The target is the bacterial ribonuclease VapC: MTVVVDASVVVAALVDAGSAGTWAEDLLQSEPLAAPHLMPVEAANIVRRAAIAGDISTDVAALAHMDLVTLPVELFPYEPFAPRVWELHRNLTAYEAWYVSLAEALGASLATLDGRLRRSSGPRCRFLAPANRPSRRPKAQ

The starting binder is an antibody Fv: VH: QVQLVQSGAEVKKPGASVKVSCKASGYTFTDHDMNWVRQAPGQGLEWMGEIDPDDGDTYYDEKFQGRVTMTRDTSISTAYMELSRLRSDDTAVYYCARKWRLGGGDFSYWGQGTTVTVSS VL: DIQMTQSPSFLSASVGDRVTITCRASQSISKSVAWYQQKPEKAPKRLIYKASDLQSGVPSRFSGSGSGTEFTLTISSLQPEDFATYYCQQAYDDSGTFGQGTKLEIK

This is the structural model for those sequences.
């Protein structure tokens, strides 16, 4: 079944050696992936900021970006989802609502490490996350 | 440059509370989790808990659940740790430590530490 | 909970020596290990993350290796400033479990 992946899951798969990264890597290998066109841009910016902040080296960041660019994922434009995104605007950012709207339209689960998003009211899709505790996502900005 | 600057040393009596501050600079405060780790004299490092400064969500080690409260003020990029009902064995150096959410559970930068002495 | 067992607890060595410190995890944690250096009355400083990646500004004489349950920190040629206490930490889950430390002393 197709899974919609957010930028946090993709970045964790690329750079996180811990349990969240292991889970994310396994997910990315198991099913067809879909995301909004925004996802690679968000992921690239997360990696960029982490390198600037000294959390990862510039070499690790460059490799992660190369792997991101080659990741097989089907990307979707915004316009078909705009009405549902706007219905969700009181509860979610437009970034979050785009991922949610795509997952709803495809009948797919949304994989995310953001516990706040999973607990939000409004979404009609299922969520996928690691089992141990609420997941977190980097801020998109 | 990333920098975490903590409040000064505290001397407390048993039963009191202490609130330690950690002011962050050199990065976007809400992009990283803030953790608290303590070290009793001559002992190793003990993780106490963490806060996501963006939404204020917290996760505490079971040992401290019910006595610790972690908060933050995003307008001044400052995290706080309050430990209540202090005992003599809470005497330690308390560190704030920054964690990148997606890099694993390790700590890229640490504050200088705050000594808390609990004595009668 | 993941337990981290560090050895040795104390290590005596001379400037110029190669030293190795070992850390074992109670379960497989992939490469999710960090290593810290702590000098007296100072905060810990991250040296190594992801088992083998150097923190920016850390001298190349420090190296880390391992995967699964066994991990090592190696200092290839000790310098006077390297005498300190070293900690491993599992970074696999959010609980931040540390090894008990290795105090590296001058012989």
């Amino acid at each position: 079944m197709t899974v919609v992946v957010d930028a946090s899951v993709v970045v964790a798969a690329l750079v996180d050696a811990g349990s969240a990264g292991t889970w994310a890597e396994d997910l990315l290998q198991s099913e067809p992936l879909a995301a909004p066109h925004l996802m690679p841009v968000e992921a690239a910016n997360i990696v960029r900021r982490a390198a600037i902040a000294g959390d990862i080296s510039t070499d690790v960041a460059a490799l992660a970006h190369m792997d991101l660019v080659t990741l097989p994922v089907e990307l979707f434009p915004y316009e078909p989802f705009a009405p549902r995104v706007w219905e969700l605007h009181r509860n979610l950012t437009a970034y979050e609502a785009w991922y949610v709207s795509l997952a709803e339209a495809l009948g797919a689960s949304l994989a995310t490490l953001d516990g706040r998003l999973r607990r939000s009211s409004g979404p009609r899709c299922r969520f996928l996350a690691p089992a141990n505790r609420p997941s977190r996502r980097p801020k998109a900005q | 440059q990333v920098q975490l600057v903590q409040s000064g040393a505290e001397v407390k009596k048993p039963g009191a509370s202490v609130k330690v501050s950690c002011k962050a600079s050199g990065y976007t405060f809400t992009d990283h989790d803030m953790n608290w780790v303590r070290q009793a004299p001559g002992q190793g490092l003990e993780w106490m808990g963490e806060i996501d400064p963006d939404d204020g969500d917290t996760y505490y080690d079971e040992k401290f659940q019910g006595r610790v409260t972690m908060t933050r003020d995003t307008s001044i990029s400052t995290a706080y740790m309050e430990l209540s009902r202090l005992r003599s064995d809470d005497t330690a150096v308390y560190y704030c430590a920054r964690k990148w959410r997606l890099g694993g559970g390790d700590f890229s930068y640490w504050g200088q530490g705050t000594t808390v002495t609990v004595s009668s | 909970d993941i337990q981290m067992t560090q050895s040795p607890s104390f290590l005596s060595a001379s400037v110029g020596d190669r030293v190795t410190i070992t850390c074992r995890a109670s379960q497989s944690i992939s490469k999710s290990v960090a290593w810290y250096q702590q000098k007296p009355e100072k905060a810990p400083k991250r040296l190594i993350y992801k088992a083998s990646d150097l923190q920016s500004g850390v001298p190349s004489r420090f190296s880390g290796s391992g995967s699964g349950t066994e991990f090592t920190l190696t200092i290839s040629s000790l310098q006077p400033e390297d005498f300190a206490t070293y900690y491993c930490q599992q970074a696999y889950d959010d609980s931040g479990t540390f090894g008990q430390g290795t105090k590296l002393e001058i012989k």

Binder residues carry the prefix H: or L: for the heavy or light chain, and target residues have none. Numbering is sequential along each chain. All structures and changes in binding described here come from computation, not from laboratory measurement.

The site combines two short loops, their flanking helices and an arginine-rich tail. In one loop, Asp55 forms a salt bridge with H:Arg98 and hydrogen bonds with H:His32 and H:Ser108, while H:Trp100 lies against it and against Val15, Ala50 and Ile56. The other loop, Asp16 to Gly18, meets H:Gly104 and the light chain. In the tail, Arg133 and Arg136 pair with acidic binder residues. Each trial modifies the best design so far, called the parent.

Trial 1 combines H:Y59Q and L:S32Y, and predicted affinity decreases sharply. In the parent, H:Tyr59 rests against Arg133 and L:Ser32 against Ala17. The variant cannot be placed reliably on the target, so its contacts are unknown and neither substitution can be blamed alone.

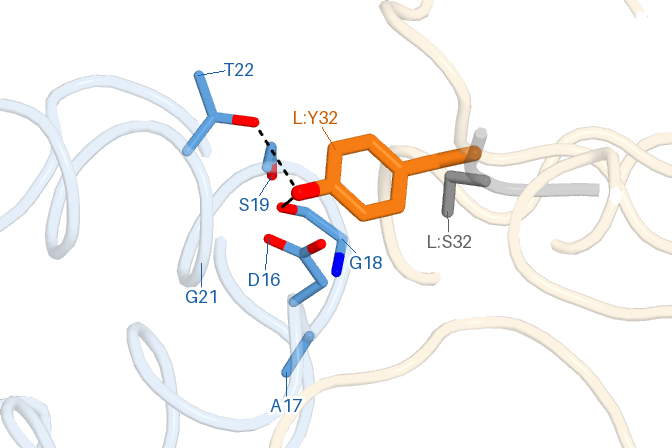
L:S32Y beside Asp16 to Ser19, with the old side chain in gray, the new one in orange and target residues in blue. These views use one predicted model apiece and draw its polar contacts as dashes; a bond that most other predictions lack is treated as absent in the text.

In trial 2, H:D52E with L:S32I is predicted to impair binding severely. H:Asp52 originally touches Arg136, and the variant has no dependable binding geometry. A branched isoleucine may crowd Ala17 where serine fits, though the paired change leaves this uncertain.

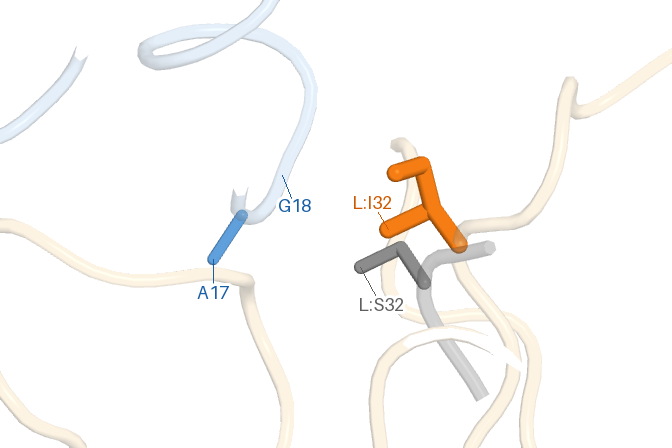
L:S32I with target Ala17 and Gly18.

Trial 3 introduces H:D54K, L:Y49R and L:D53I, and the predicted effect is negative. In the parent, H:Asp54 pairs with Arg116, L:Tyr49 covers Ile56 and hydrogen-bonds to the Ser57 backbone, and L:Asp53 meets Val60. Lysine could turn the attraction to Arg116 into repulsion, but the modelled complex is too uncertain to show which change matters.

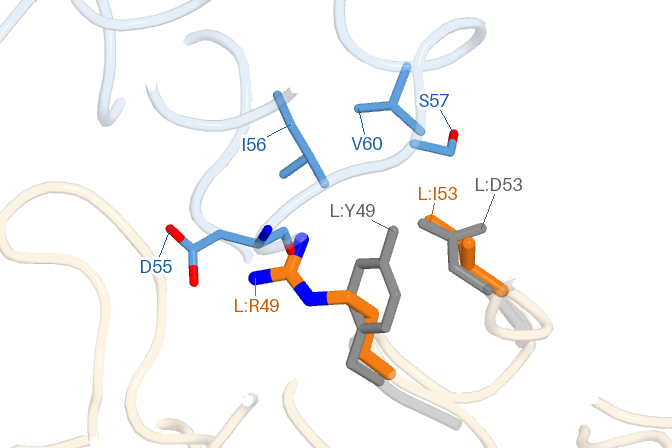
L:Y49R and L:D53I near Ile56, Ser57 and Val60, with the variant laid onto the parent's pose.

The variant in trial 4, bearing H:D52Y, H:D55E and L:S32W, is expected to be a much weaker binder. Large rings replace the small side chains next to Arg136 and Ala17, while H:Asp55 only grazes Arg116 to begin with. Crowding is plausible, although no trustworthy arrangement emerges to confirm it.

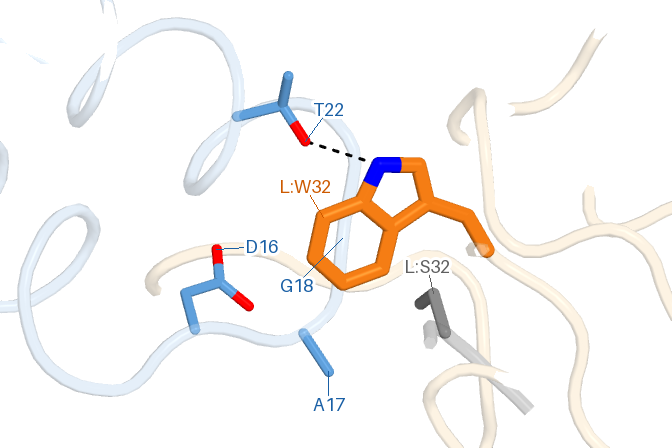
L:S32W alongside Asp16, Ala17, Gly18 and Thr22.

Trial 5 makes H:S108F alone, and the modelled interface deteriorates greatly. Phenylalanine lacks the hydroxyl that bonds to target Asp55 and would bring a bulky nonpolar ring toward that carboxylate. Either feature could explain why the variant finds no well-defined position.

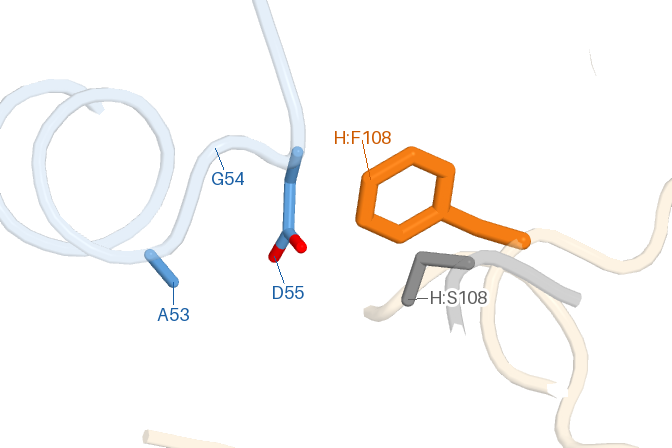
H:S108F next to target Ala53, Gly54 and Asp55.

Trial 6 changes CDR-H3 with H:W100P, H:R101L and H:L102M, and predicted affinity increases greatly. The binder shifts on the target, and H:Pro100 keeps only the Asp55 contact from the tryptophan's broad footprint. Where H:Arg101 merely brushes Arg136, H:Leu101 lies against Arg49, Ala50 and Pro138, and its backbone hydrogen-bonds to Asp55. H:Met102 retains the leucine's contact with Val11 and extends to Val15, Ile46 and Pro138. The H:Asp31 backbone also gains a bond to Arg136.

The loop probably benefits from spreading nonpolar side chains across the helices and shedding a positive charge near target arginines, but the contributions cannot be separated. All three substitutions pass into the new parent.

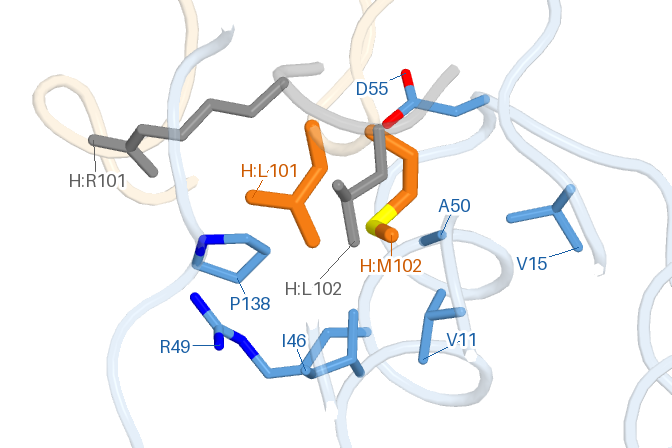
H:R101L and H:L102M among target Val11, Val15, Ile46, Arg49, Ala50, Asp55 and Pro138.

For trial 7, with H:T58Y, H:S108H and L:Y49H, the predicted effect is strongly negative. Neither residue at H:58 makes a lasting contact. H:His108 loses the serine's bond to Asp55, and L:His49 gives up Ile56 and Ser57 for a glancing touch on Asp55. The binder moves, breaking the bonds from H:Arg98 to Ala53 and from H:Gly104 to Asp16. New packing at Ala50 and Gly18 apparently cannot compensate.

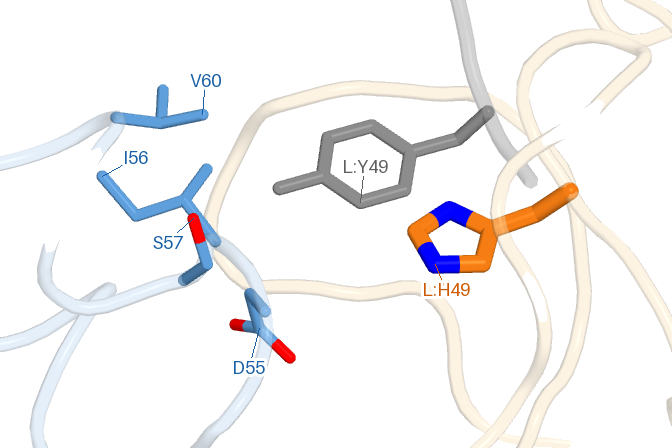
L:Y49H facing target Asp55, Ile56, Ser57 and Val60.

H:H32Y, in trial 8, is predicted to impair binding markedly. The histidine only skims Ala53, Asp55 and Arg136, and tyrosine skims Asp55 alone. Nearby, H:Asp31 and H:Arg98 lose their hydrogen bonds to Arg136 and Ala53, while H:Tyr109 trades packing on Gly54 for a bond to the Ala53 backbone. The larger ring seems to act by unsettling its neighbours.

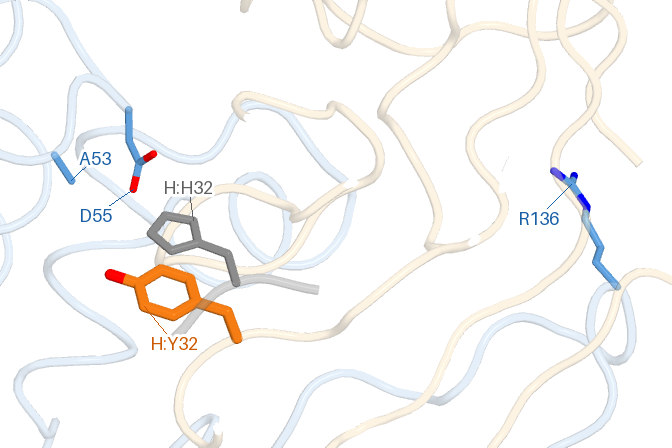
H:H32Y with target Ala53, Asp55 and Arg136.

Trial 9 tests H:S108N, and predicted affinity decreases steeply. Asparagine hydrogen-bonds to Asp55 just as serine does, so the contacts do not explain the loss.

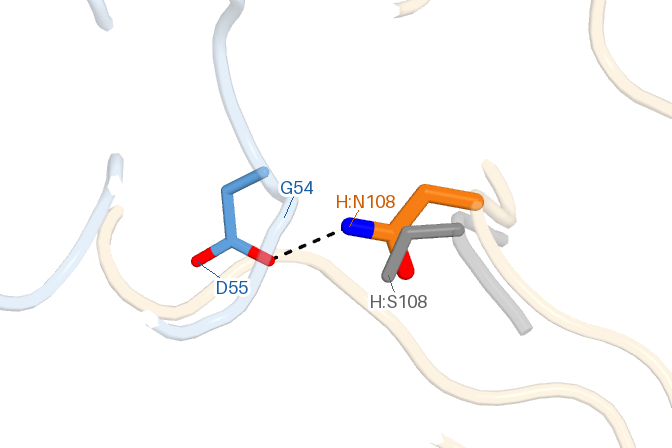
H:S108N beside target Gly54 and Asp55.

With H:Y59E in trial 10, predicted binding is essentially unchanged, and the parent stays. Tyrosine has only a marginal contact with Arg133 in this parent, and glutamate makes no stable one. An acid near an arginine does not guarantee a salt bridge.

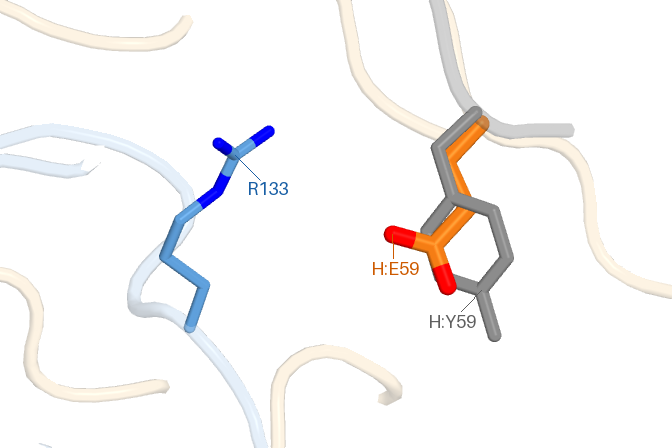
H:Y59E and target Arg133.

Trial 11 reverses a charge with H:E50K, and the modelled interface deteriorates badly. The glutamate touches Arg133 only lightly, yet the lysine variant has no reliable placement. Repulsion from the basic tail is a reasonable inference.

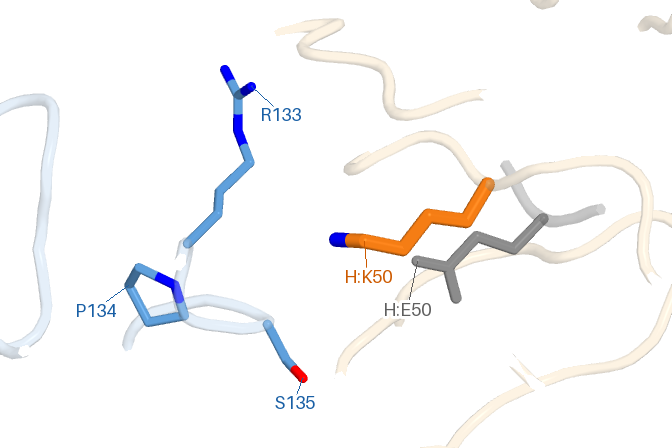
H:E50K near Arg133, Pro134 and Ser135.

Trial 12 takes L:S32Y on its own, and the result is expected to be a far weaker binder. The parent's serine hydrogen-bonds to the Ala17 backbone, whereas tyrosine yields no credible complex. Limited room against this loop would account for the result and fits the earlier variants carrying tyrosine, isoleucine or tryptophan here.

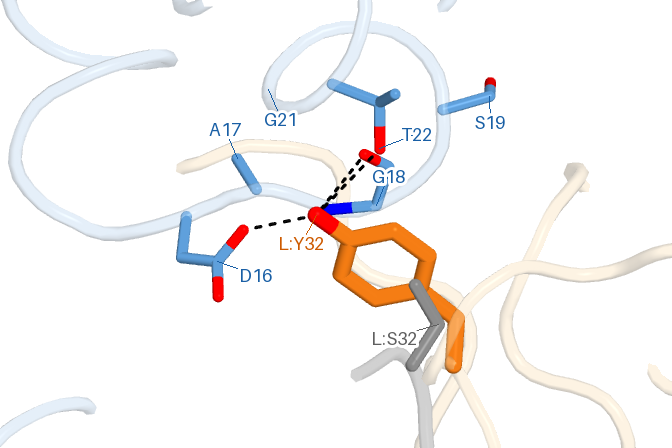
L:S32Y with Asp16 to Ser19, Gly21 and Thr22.

In trial 13, L:K50R leaves predicted affinity about level. Arginine keeps the lysine's contact with Ala17, reaches Val15, bonds to the Ala13 and Leu14 backbones and pairs with Glu25, while H:Asp31 loses its bond to Arg136. The cost of ordering and desolvating arginine may offset the added contacts. The substitution is not kept.

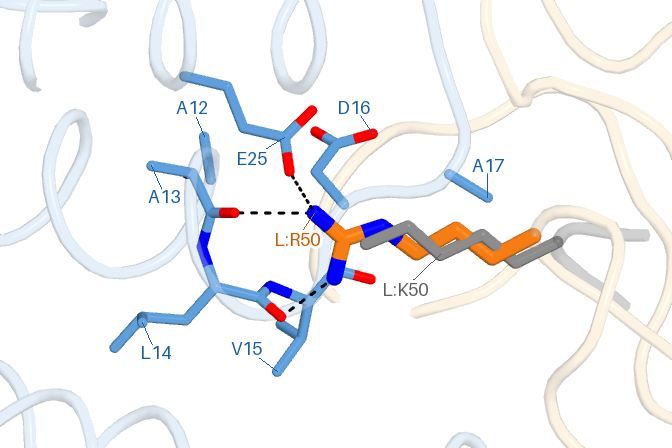
L:K50R alongside Ala12 to Ala17 and Glu25.

Trial 14 groups H:L101V, H:S108V and L:D53E, which together are predicted to impair binding heavily. Valine may be too short to reach Arg49, Ala50 and Pro138 from H:101, and it cannot supply the serine's bond to Asp55 from H:108. Glutamate lengthens the side chain lying against Val60. Without a dependable structure, the cause remains unresolved.

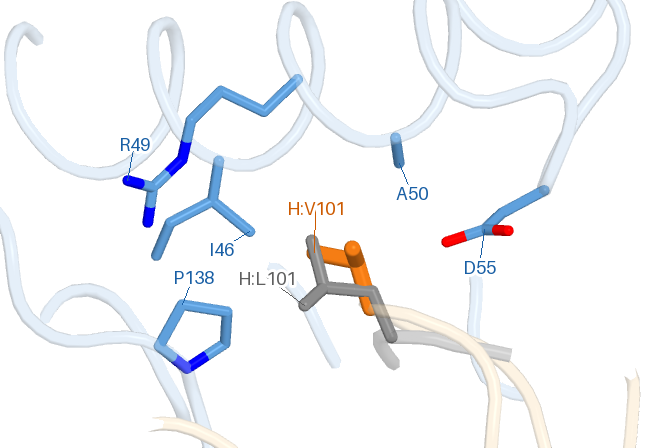
H:L101V among target Ile46, Arg49, Ala50, Asp55 and Pro138.

The predicted effect of H:G103R, in trial 15, is negative. Glycine sits lightly against Asp16 and Arg137, whereas arginine brings its positive charge close to Arg133. New contacts form with Arg137 and Lys139, but H:Asp31 and H:Asp52 lose their bonds to Arg136, and H:Gly104 its bond to Asp16. Repulsion may be rearranging the tail.

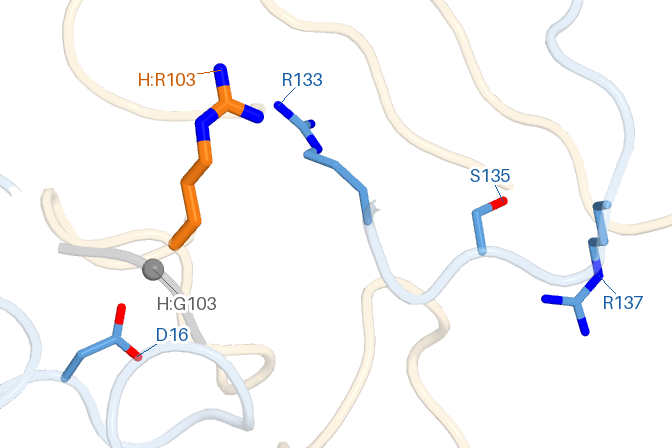
H:G103R with Asp16, Arg133, Ser135 and Arg137.

Trial 16 pairs H:D52E with L:A91T, and the modelled interface improves. The longer H:Glu52 preserves the salt bridge to Arg136 and also packs against it. H:Asp54 gains a salt bridge to the same arginine as H:Asp31 lets go. Where L:Ala91 scarcely reaches Ala17 and Gly18, threonine hydrogen-bonds to the Ala17 backbone. Either substitution could be responsible, and both are carried forward. The result also suggests that L:S32I is the liability in trial 2, although the parents differ.

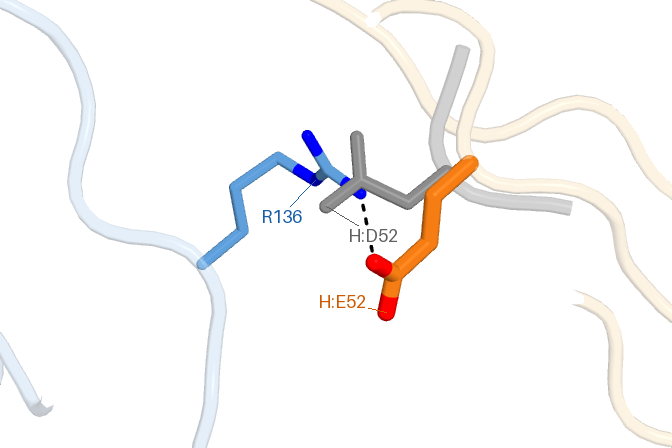
H:D52E beside target Arg136.

Trial 17 makes L:Y92W, which is predicted to improve binding. Tryptophan keeps the tyrosine's backbone hydrogen bonds and packing with Ser19, and its larger ring also covers Thr22, a likely source of the gain. Contacts with the tail change too: H:Glu50 pairs with Arg137, and H:Tyr59 settles against Arg136 and Arg137. In exchange, Arg136 loses its packing with H:Glu52 and its bridge to H:Asp54, and H:Leu101 leaves Pro138. The substitution is retained.

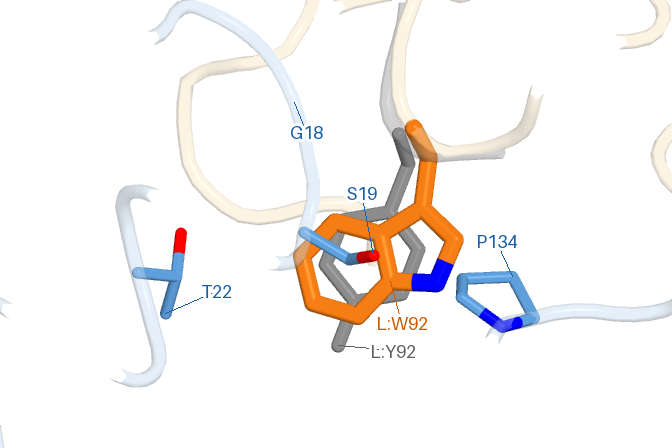
L:Y92W near Gly18, Ser19, Thr22 and Pro134.

The best design carries H:W100P, H:R101L, H:L102M, H:D52E, L:A91T and L:Y92W, and is expected to be a much stronger binder than the start. Its sequence is: VH: QVQLVQSGAEVKKPGASVKVSCKASGYTFTDHDMNWVRQAPGQGLEWMGEIEPDDGDTYYDEKFQGRVTMTRDTSISTAYMELSRLRSDDTAVYYCARKPLMGGGDFSYWGQGTTVTVSS VL: DIQMTQSPSFLSASVGDRVTITCRASQSISKSVAWYQQKPEKAPKRLIYKASDLQSGVPSRFSGSGSGTEFTLTISSLQPEDFATYYCQQTWDDSGTFGQGTKLEIK

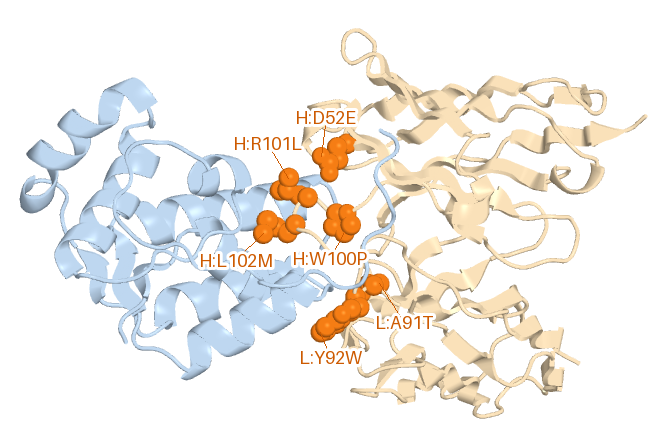
The whole final complex, with the target in pale blue, the binder in pale orange and side chains that differ from the start as orange spheres.

The predictions favor a binder that surrounds target Asp55 with polar partners and covers the adjacent helices with nonpolar side chains. H:Arg98, H:Ser108 and the H:101 backbone engage Asp55, while L:Arg46 and L:Tyr49 hold the backbone of its loop. Proline, leucine and methionine at H:100 to H:102 are favored as a set, with methionine reaching Val11, Val15 and Ile46. At the Ala17 backbone, the preference is for small hydroxyl-bearing residues, L:Ser32 and L:Thr91, while L:92 has room for a large aromatic ring over Ser19 and Thr22.

The basic tail is met by H:Tyr59 and by acids, including H:Glu50, H:Asp57 and L:Asp94. Its pairings vary between designs, so a complementary charge is better supported than any one salt bridge. The predictions argue against adding positive charge at H:50 or H:103, putting a bulky residue at L:32, enlarging H:His32 to tyrosine, or replacing H:Ser108, even with a residue that keeps its hydrogen bond.